Side-chain swaps in an antibody Fv against a Catenovulum Hpt protein

This site on the Hpt protein from Catenovulum sets hydrophobic side chains beside acidic and polar ones on a mostly helical surface. A binder must cover the nonpolar area while compensating any polar groups it shields from water. All structures and binding outcomes here are computed, and none has been measured.

Target: MSDVPVYDPNVLTSLIGDDQQSIQEYKSEFLKQCVPSLREIAAAFNKNDKTAVKEAAHYLKTSAKAVGALRCANRLQAIEDSALAEQRAELKQHITQLQTDIRDLKKEFR

Starting Fv: VH: DVQLQESGPGLVKPSQSLSLTCTVTGYSIADGYALNWIRQFPGNKLEWMGYIFLFGFTKYNPSLKSRISITRDTSKNQFFLQLNSVTTEDTATYYCAIFSKEDYYWGQGTLVTVSA VL: DIVLTQSPTIMSVSPGEKVTLTCSASSSISSSSLYWYQQKPGSSPKVWIYSASNLASGVPARFSGSGSGTSYSLTISSMEAEDAASYFCLQTGSGPRTFGGGTKLELK

In silico complex, binder last:
Amino acid sequence: MSDVPVYDPNVLTSLIGDDQQSIQEYKSEFLKQCVPSLREIAAAFNKNDKTAVKEAAHYLKTSAKAVGALRCANRLQAIEDSALAEQRAELKQHITQLQTDIRDLKKEFR
Amino acid sequence: DVQLQESGPGLVKPSQSLSLTCTVTGYSIADGYALNWIRQFPGNKLEWMGYIFLFGFTKYNPSLKSRISITRDTSKNQFFLQLNSVTTEDTATYYCAIFSKEDYYWGQGTLVTVSA
Amino acid sequence: DIVLTQSPTIMSVSPGEKVTLTCSASSSISSSSLYWYQQKPGSSPKVWIYSASNLASGVPARFSGSGSGTSYSLTISSMEAEDAASYFCLQTGSGPRTFGGGTKLELK
């Protein structure tokens, strides 16, 4: 987890080219999506609904990969895996750490 | 194994709209890839037409302006091209393509002829 | 828009000869944004070289790519019959993605 870079700017460039206006728009939209996705993951976790946790994490992970948020993507994969394995303590730790990973991403985006 | 297949009418009359479907198997188009349309004219010149990407955002070649629309249906794993007000100069082989971080996937291409 | 110019339009080469194909950009681009495609008749283009110098999977080692700024090239160290095809450069770094006009490489 900590060996993975927070942000790889080459991911977006490889997909859409070096269009800085679009790159900034996609970065902003991802951060906006993070808020409702965190709420959805937390709510599903509180209900002990492993399928809902996995599905909500997968939804955000798809966008994280595309914008180059590599640490967030790997964290979301660990959330999916912990939910399906019913490892509730590990799952809680990953959900908490995801909030920190998003804050770190915001710093890299600046 | 990723496959892309273009489908649609091979003949379109001038002033009408050209509509094509790209059907994707082996990958989910919801995975945030750029979903592109590219065409190749008689004489082999290639033109990038546009893409649809994350959050439904599109970019189009300015040469096509308001004539082009690219859309997708992630539940069917398909994406679509519409080109309005076609002329004979729009006769070309049309390709759908998915560009990912490490992979570049192209369909087989479909010839569309614009003729009265 | 960045214009990519490939000359000549057609090149005839004997087996075993060294081949150099050129792609000139109207303004400077990052080498990470420069691609080469191979296309044989009846087939879709296939990525051949990415980021100016990296061979795509399955591309023979006799191929290489180089260049920076406005000048890029694809080299075949020794021409083989299977290398006869059209080759296109592509830039993805600025404005709409644009292709070069292509060079048709023929076996003499």

Numbering is sequential along each chain. Binder residues are marked VH or VL, and unmarked residues belong to the target. Each candidate is compared with the baseline, the best design so far.

The first candidate combines VH Phe53Trp and VH Phe55Leu in CDR-H2. VH Phe53 rests on Leu12, Leu15, Ile16 and Tyr26, and VH Phe55 on Glu29, Phe30 and Ser63. The swaps appear to impair predicted binding severely. No reliable pose emerges, so the cause is unclear.

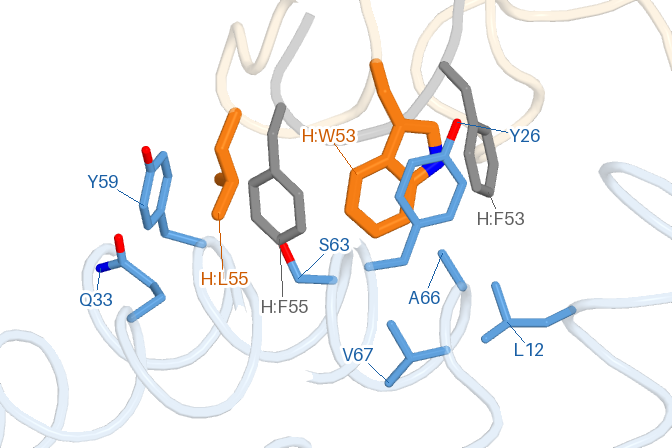
VH Phe53Trp and VH Phe55Leu near Leu12, Tyr26 and Ser63, with old side chains gray, new ones orange and target residues blue. Only one of the repeated predictions is pictured each time, with dashes for its possible hydrogen bonds; the text follows the consensus of the predictions, so the two can differ.

VH Phe53Leu replaces the same ring, while VL Arg97Trp changes a CDR-L3 residue hydrogen-bonded to the Leu15 backbone. Carrying both, the binder is predicted to attach far less firmly. Its placement is uncertain, and losing either the ring or the bond could be responsible.

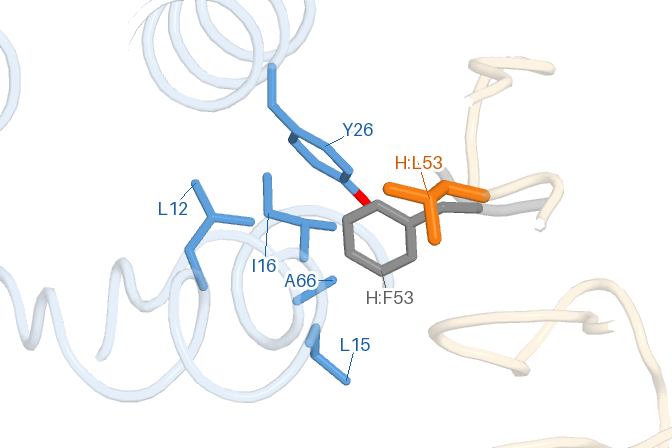
VH Phe53Leu beside Leu12, Leu15, Ile16 and Tyr26.

VH Phe99Trp and VH Ser100Arg alter CDR-H3 residues that only graze Leu15. Against the baseline, this variant is a roughly equivalent binder in prediction and is not kept. VH Trp99 packs against Leu15 and Ile16 and bonds to the Ser14 backbone, while VH Arg100 skims Ser14. VL Arg97 loses its hydrogen bond, which may offset these gains.

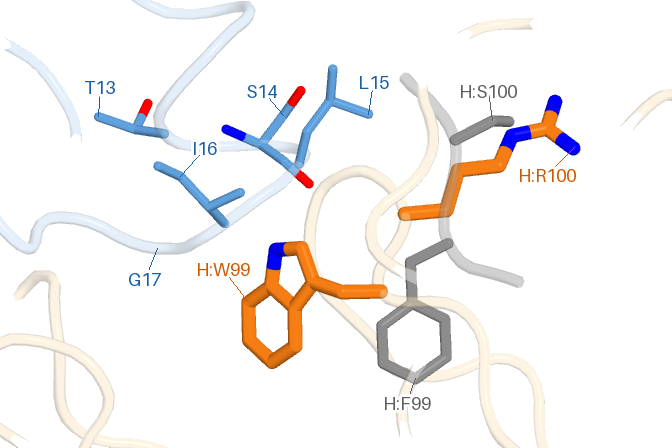
VH Phe99Trp and VH Ser100Arg beside Ser14, Leu15 and Ile16.

VH Phe55Tyr adds a hydroxyl to the ring lying on Glu29, Phe30 and Ser63, and VH Phe57Ile replaces a ring on Tyr26 and Glu29. The swaps leave the Fv a stronger predicted binder and enter the baseline. VH Tyr55 contacts Tyr26 and Glu29 and hydrogen-bonds to Gln33, while VH Ile57 meets Glu25 and Tyr26. The new bond plausibly helps, although neither swap is tested alone.

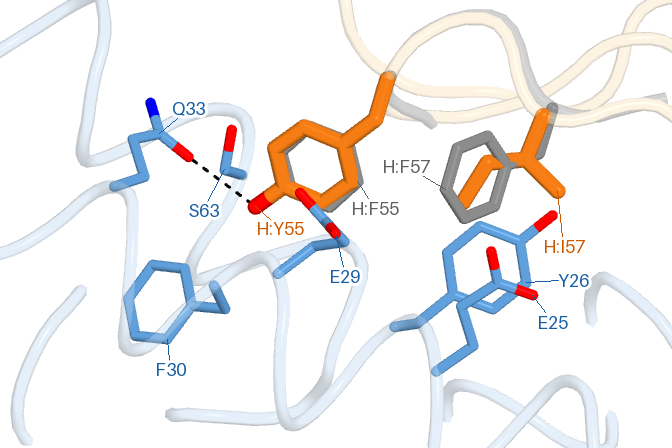
VH Phe55Tyr and VH Phe57Ile with Glu25, Tyr26, Glu29 and Gln33.

VH Tyr51Phe removes the hydroxyl from a CDR-H2 ring resting on Ile16. It appears to weaken modelled binding. The new ring still meets Ile16, so the contacts do not explain the loss.

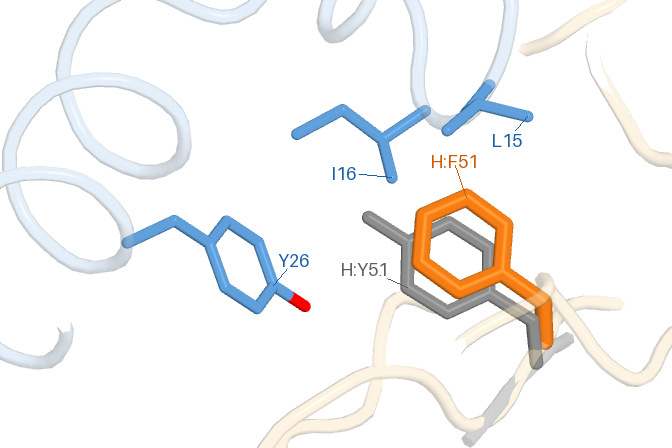
VH Tyr51Phe near Leu15, Ile16 and Tyr26.

VH Asp31Asn alters a CDR-H1 residue brushing His58 and Thr62, and VH Lys59Pro replaces the salt-bridge partner of Asp19. With these swaps, the binder is expected to hold less firmly. Both new residues make only marginal contact, and VH Tyr55 slips off Tyr26. The missing salt bridge or proline's backbone constraint may contribute.

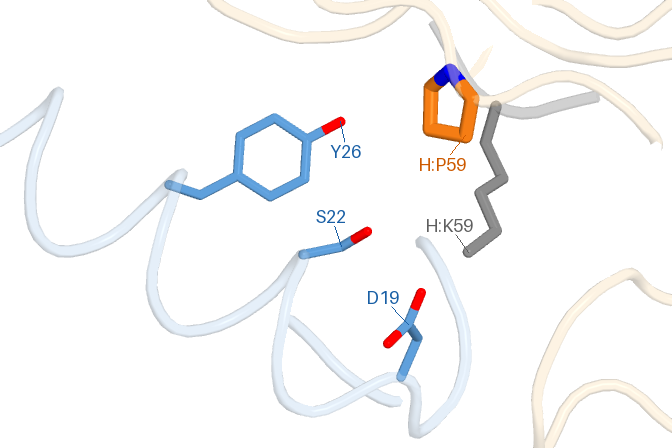
VH Lys59Pro near Asp19, Ser22 and Tyr26.

VL Ser33Arg lengthens a CDR-L1 residue that has no consistent target contact. The variant is a stronger predicted binder than the baseline and replaces it. The arginine hydrogen-bonds to Thr13 and forms a salt bridge with Asp18, whose backbone now bonds to that of VL Gly93. These gains apparently outweigh the loss of the bridge between VH Lys59 and Asp19.

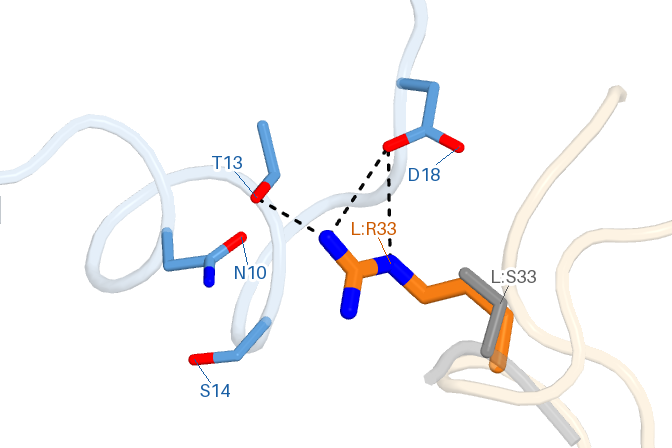
VL Ser33Arg with Thr13, Ser14 and Asp18.

VH Gly32Thr adds a side chain at the fringe of Leu15, Thr62 and Ala66, and VH Tyr55Asp removes the ring contacting Tyr26, Glu29 and Gln33. Together they leave a much weaker predicted binder with no dependable pose. Crowding by threonine and a new negative charge near Glu29 are both possible causes.

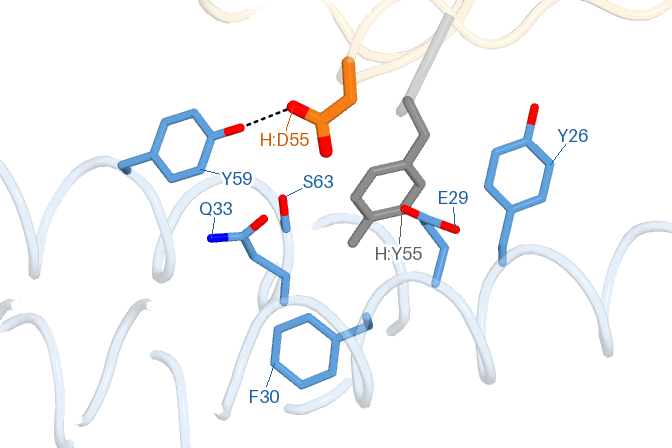
VH Tyr55Asp near Tyr26, Glu29 and Gln33.

VH Leu54Phe enlarges a CDR-H2 residue seated on Tyr26, Ser63 and Ala66, while VH Lys59Leu replaces a lysine now just grazing Ile16. The pair appears to impair computed binding greatly. VH Phe54 keeps the same partners and VH Leu59 lies against Asp19. A strained ring fit or a nonpolar group beside a carboxylate could be costly, but the contacts do not settle this.

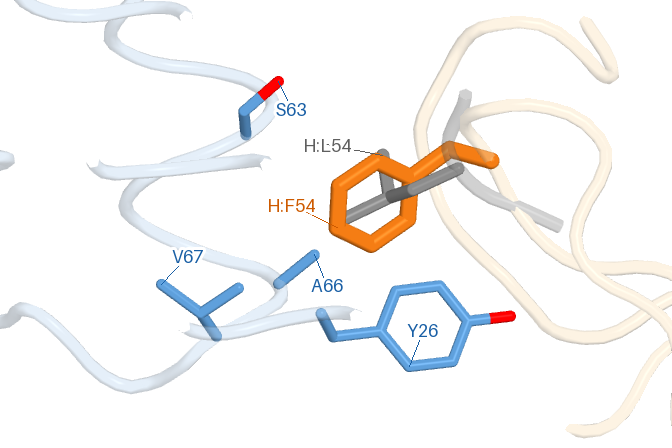
VH Leu54Phe among Tyr26, Ser63, Ala66 and Val67.

VL Tyr35Ile changes a CDR-L1 residue without lasting target contact, and VL Arg97Ala truncates the donor to the Leu15 backbone. Carrying both, the binder is predicted to attach less firmly. Neither new residue engages the target. The lost hydrogen bond is a likely cost, even though VH Lys59 regains Asp19.

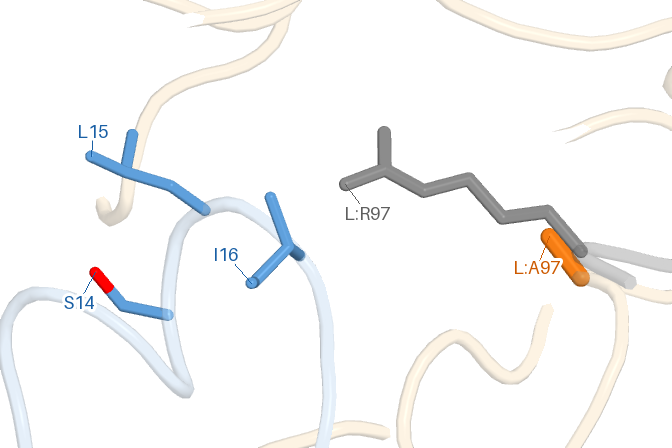
VL Arg97Ala beside Ser14, Leu15 and Ile16.

VH Leu54Met replaces the leucine on Tyr26, Ser63 and Ala66, and VH Lys59Arg the lysine near Ile16. Set against the baseline, the variant is a weaker binder in the model. Methionine also reaches Val67, while arginine merely brushes Asp19 and Ser22. The site may prefer leucine's compact shape to methionine or phenylalanine, but both comparisons also change VH Lys59.

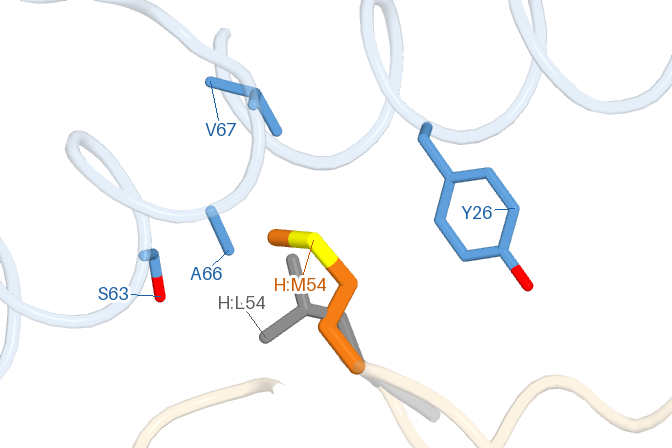
VH Leu54Met among Tyr26, Ser63, Ala66 and Val67.

VH Asp31Val changes a residue skimming Thr62, and VH Tyr55Trp enlarges the ring on Tyr26, Glu29 and Gln33. They leave the Fv a weaker predicted binder. Valine packs against the target's Tyr59 and Thr62, and tryptophan extends to Phe30, Ser63 and Val67. The Gln33 hydrogen bond disappears and VH Phe53 leaves Leu12, suggesting that wider contact comes with a poorer fit.

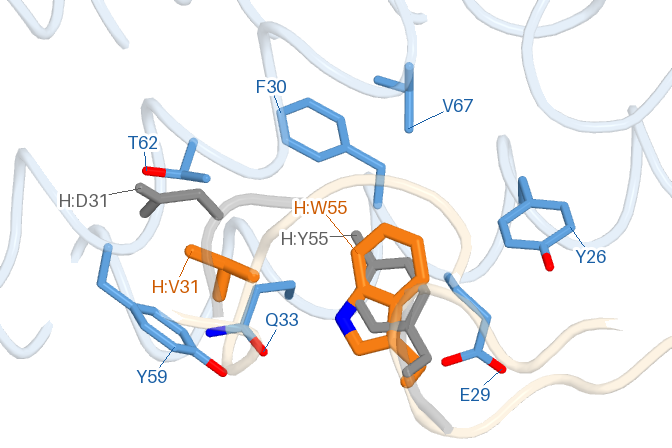
VH Tyr55Trp and VH Asp31Val with Tyr26, Gln33, Tyr59 and Thr62.

VH Tyr55Asp alone replaces the ring that lies on Tyr26 and Glu29 and bonds to Gln33. It appears to impair predicted binding sharply, and no trustworthy pose results. This swap therefore suffices for a large loss without VH Gly32Thr, probably by trading aromatic packing for repulsion from Glu29.

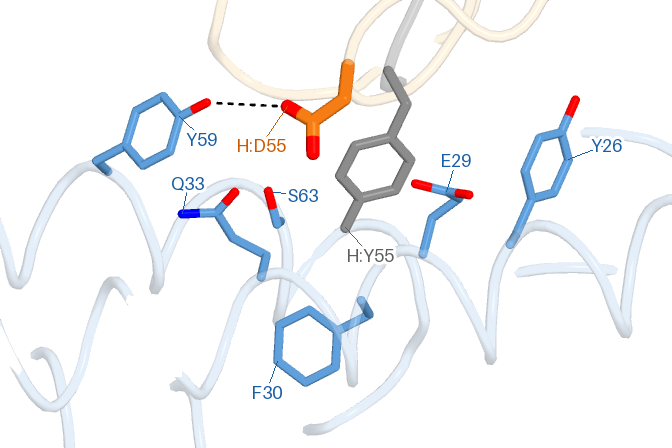
VH Tyr55Asp beside Tyr26, Glu29, Phe30 and Gln33.

VH Ala30Asp and VH Ala34Gln change CDR-H1 residues lightly touching Thr62 and Leu15, respectively. With both, the binder is expected to attach more firmly, and it becomes the baseline. VH Asp30 remains peripheral, whereas VH Gln34 packs against Leu15 and bonds to its backbone. That bond may help outweigh the packing lost between VH Tyr51 and Ile16 and between VH Phe53 and Leu12, though the swaps are not separated.

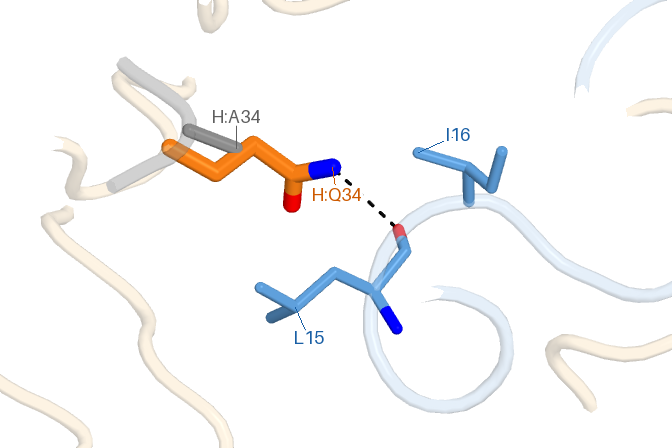
VH Ala34Gln beside Leu15 and Ile16.

VL Ile29Val shortens a CDR-L1 residue with no stable target contact. The variant is predicted to bind about as well as the baseline, which stands. Valine also stays clear of the target, consistent with a conservative change outside the interface.

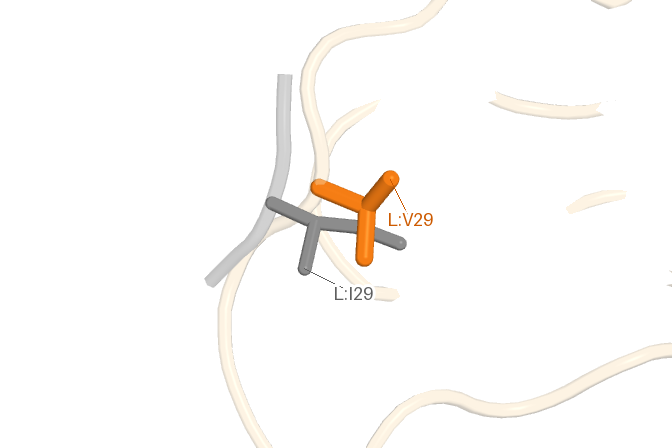
VL Ile29Val, with no target residue close enough to draw.

VH Tyr55Asp is next applied to the current baseline, where the tyrosine still contacts Tyr26, Glu29 and Gln33. It leaves a far weaker predicted binder that cannot be placed with confidence. The CDR-H1 swaps evidently do not make up for it.

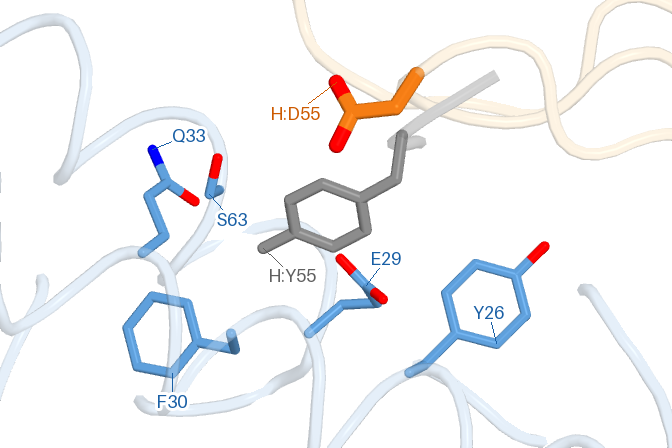
VH Tyr55Asp laid onto the baseline's pose near Tyr26, Glu29 and Gln33.

VH Phe53Tyr alters the ring now on Leu15, Ile16, Tyr26 and Ala66, and VL Arg33Lys alters the partner of Thr13 and Asp18. The swaps appear to have little effect on predicted binding and are not retained. Tyrosine keeps all those partners but Ala66, and lysine preserves the hydrogen bond and salt bridge. Conserving the ring and the charge seems sufficient.

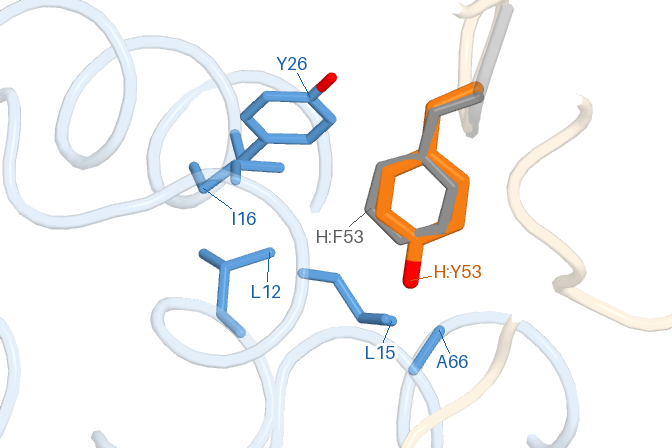
VH Phe53Tyr among Leu15, Ile16, Tyr26 and Ala66.

VL Thr92Arg and VL Ser94Ile alter CDR-L3, where the threonine grazes Gly17 and the serine has no regular partner. Carrying both, the binder is predicted to attach more firmly, and the swaps are kept. VL Arg92 bonds to the Ser14 backbone and VL Ile94 rests against Asp18, while VH Gln34 loses its packing on Leu15 but keeps its bond. Either new contact could supply the gain.

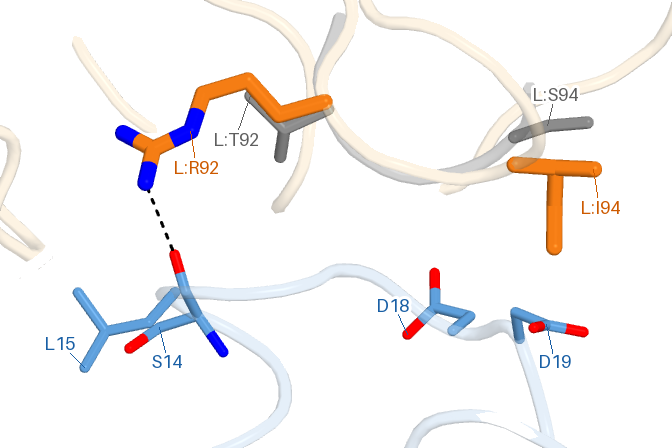
VL Thr92Arg and VL Ser94Ile with Ser14, Leu15, Asp18 and Asp19.

This last candidate is the best overall, with a confidently modelled interface and far stronger predicted binding than the start. It carries Ala30Asp, Ala34Gln, Phe55Tyr and Phe57Ile in VH, and Ser33Arg, Thr92Arg and Ser94Ile in VL.

Final Fv: VH: DVQLQESGPGLVKPSQSLSLTCTVTGYSIDDGYQLNWIRQFPGNKLEWMGYIFLYGITKYNPSLKSRISITRDTSKNQFFLQLNSVTTEDTATYYCAIFSKEDYYWGQGTLVTVSA VL: DIVLTQSPTIMSVSPGEKVTLTCSASSSISSSRLYWYQQKPGSSPKVWIYSASNLASGVPARFSGSGSGTSYSLTISSMEAEDAASYFCLQRGIGPRTFGGGTKLELK

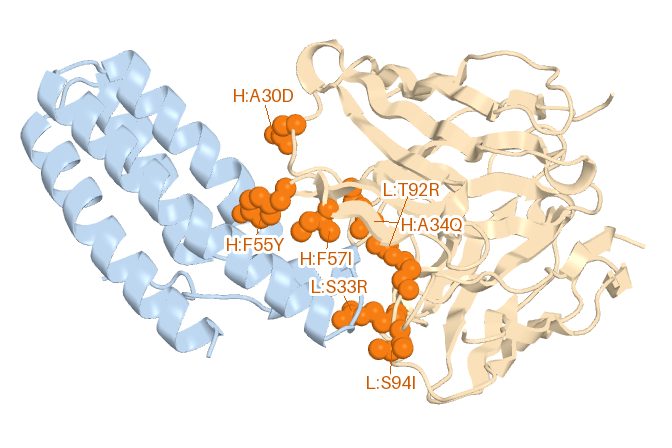
The final complex, with the target pale blue, the binder pale orange and side chains that differ from the start as orange spheres.

The predictions favor a largely hydrophobic CDR-H2 gathered around Tyr26. This means phenylalanine or tyrosine at VH 53 over Leu15 and Ile16, leucine at VH 54 against Ser63 and Ala66, tyrosine at VH 55 to combine packing with a bond to Gln33, and isoleucine at VH 57 beside Glu25. Around that core they favor hydrogen-bond donors to the target's backbone, with VH Gln34 and VL Arg97 at Leu15 and VL Arg92 at Ser14. The acidic loop suits a long, positive side chain at VL 33 for Asp18, with VL Ile94 alongside and VH Lys59 near Asp19.

The predictions most clearly disfavor aspartate at VH 55, and also penalize removing the VH Tyr51 hydroxyl. Paired swaps argue more tentatively against leucine or tryptophan at VH 53 or VH 55, and against replacing VH Leu54, VH Lys59 or VL Arg97. Extra contact alone is a poor guide here: every predicted improvement adds a hydrogen bond while keeping CDR-H2 seated on the target.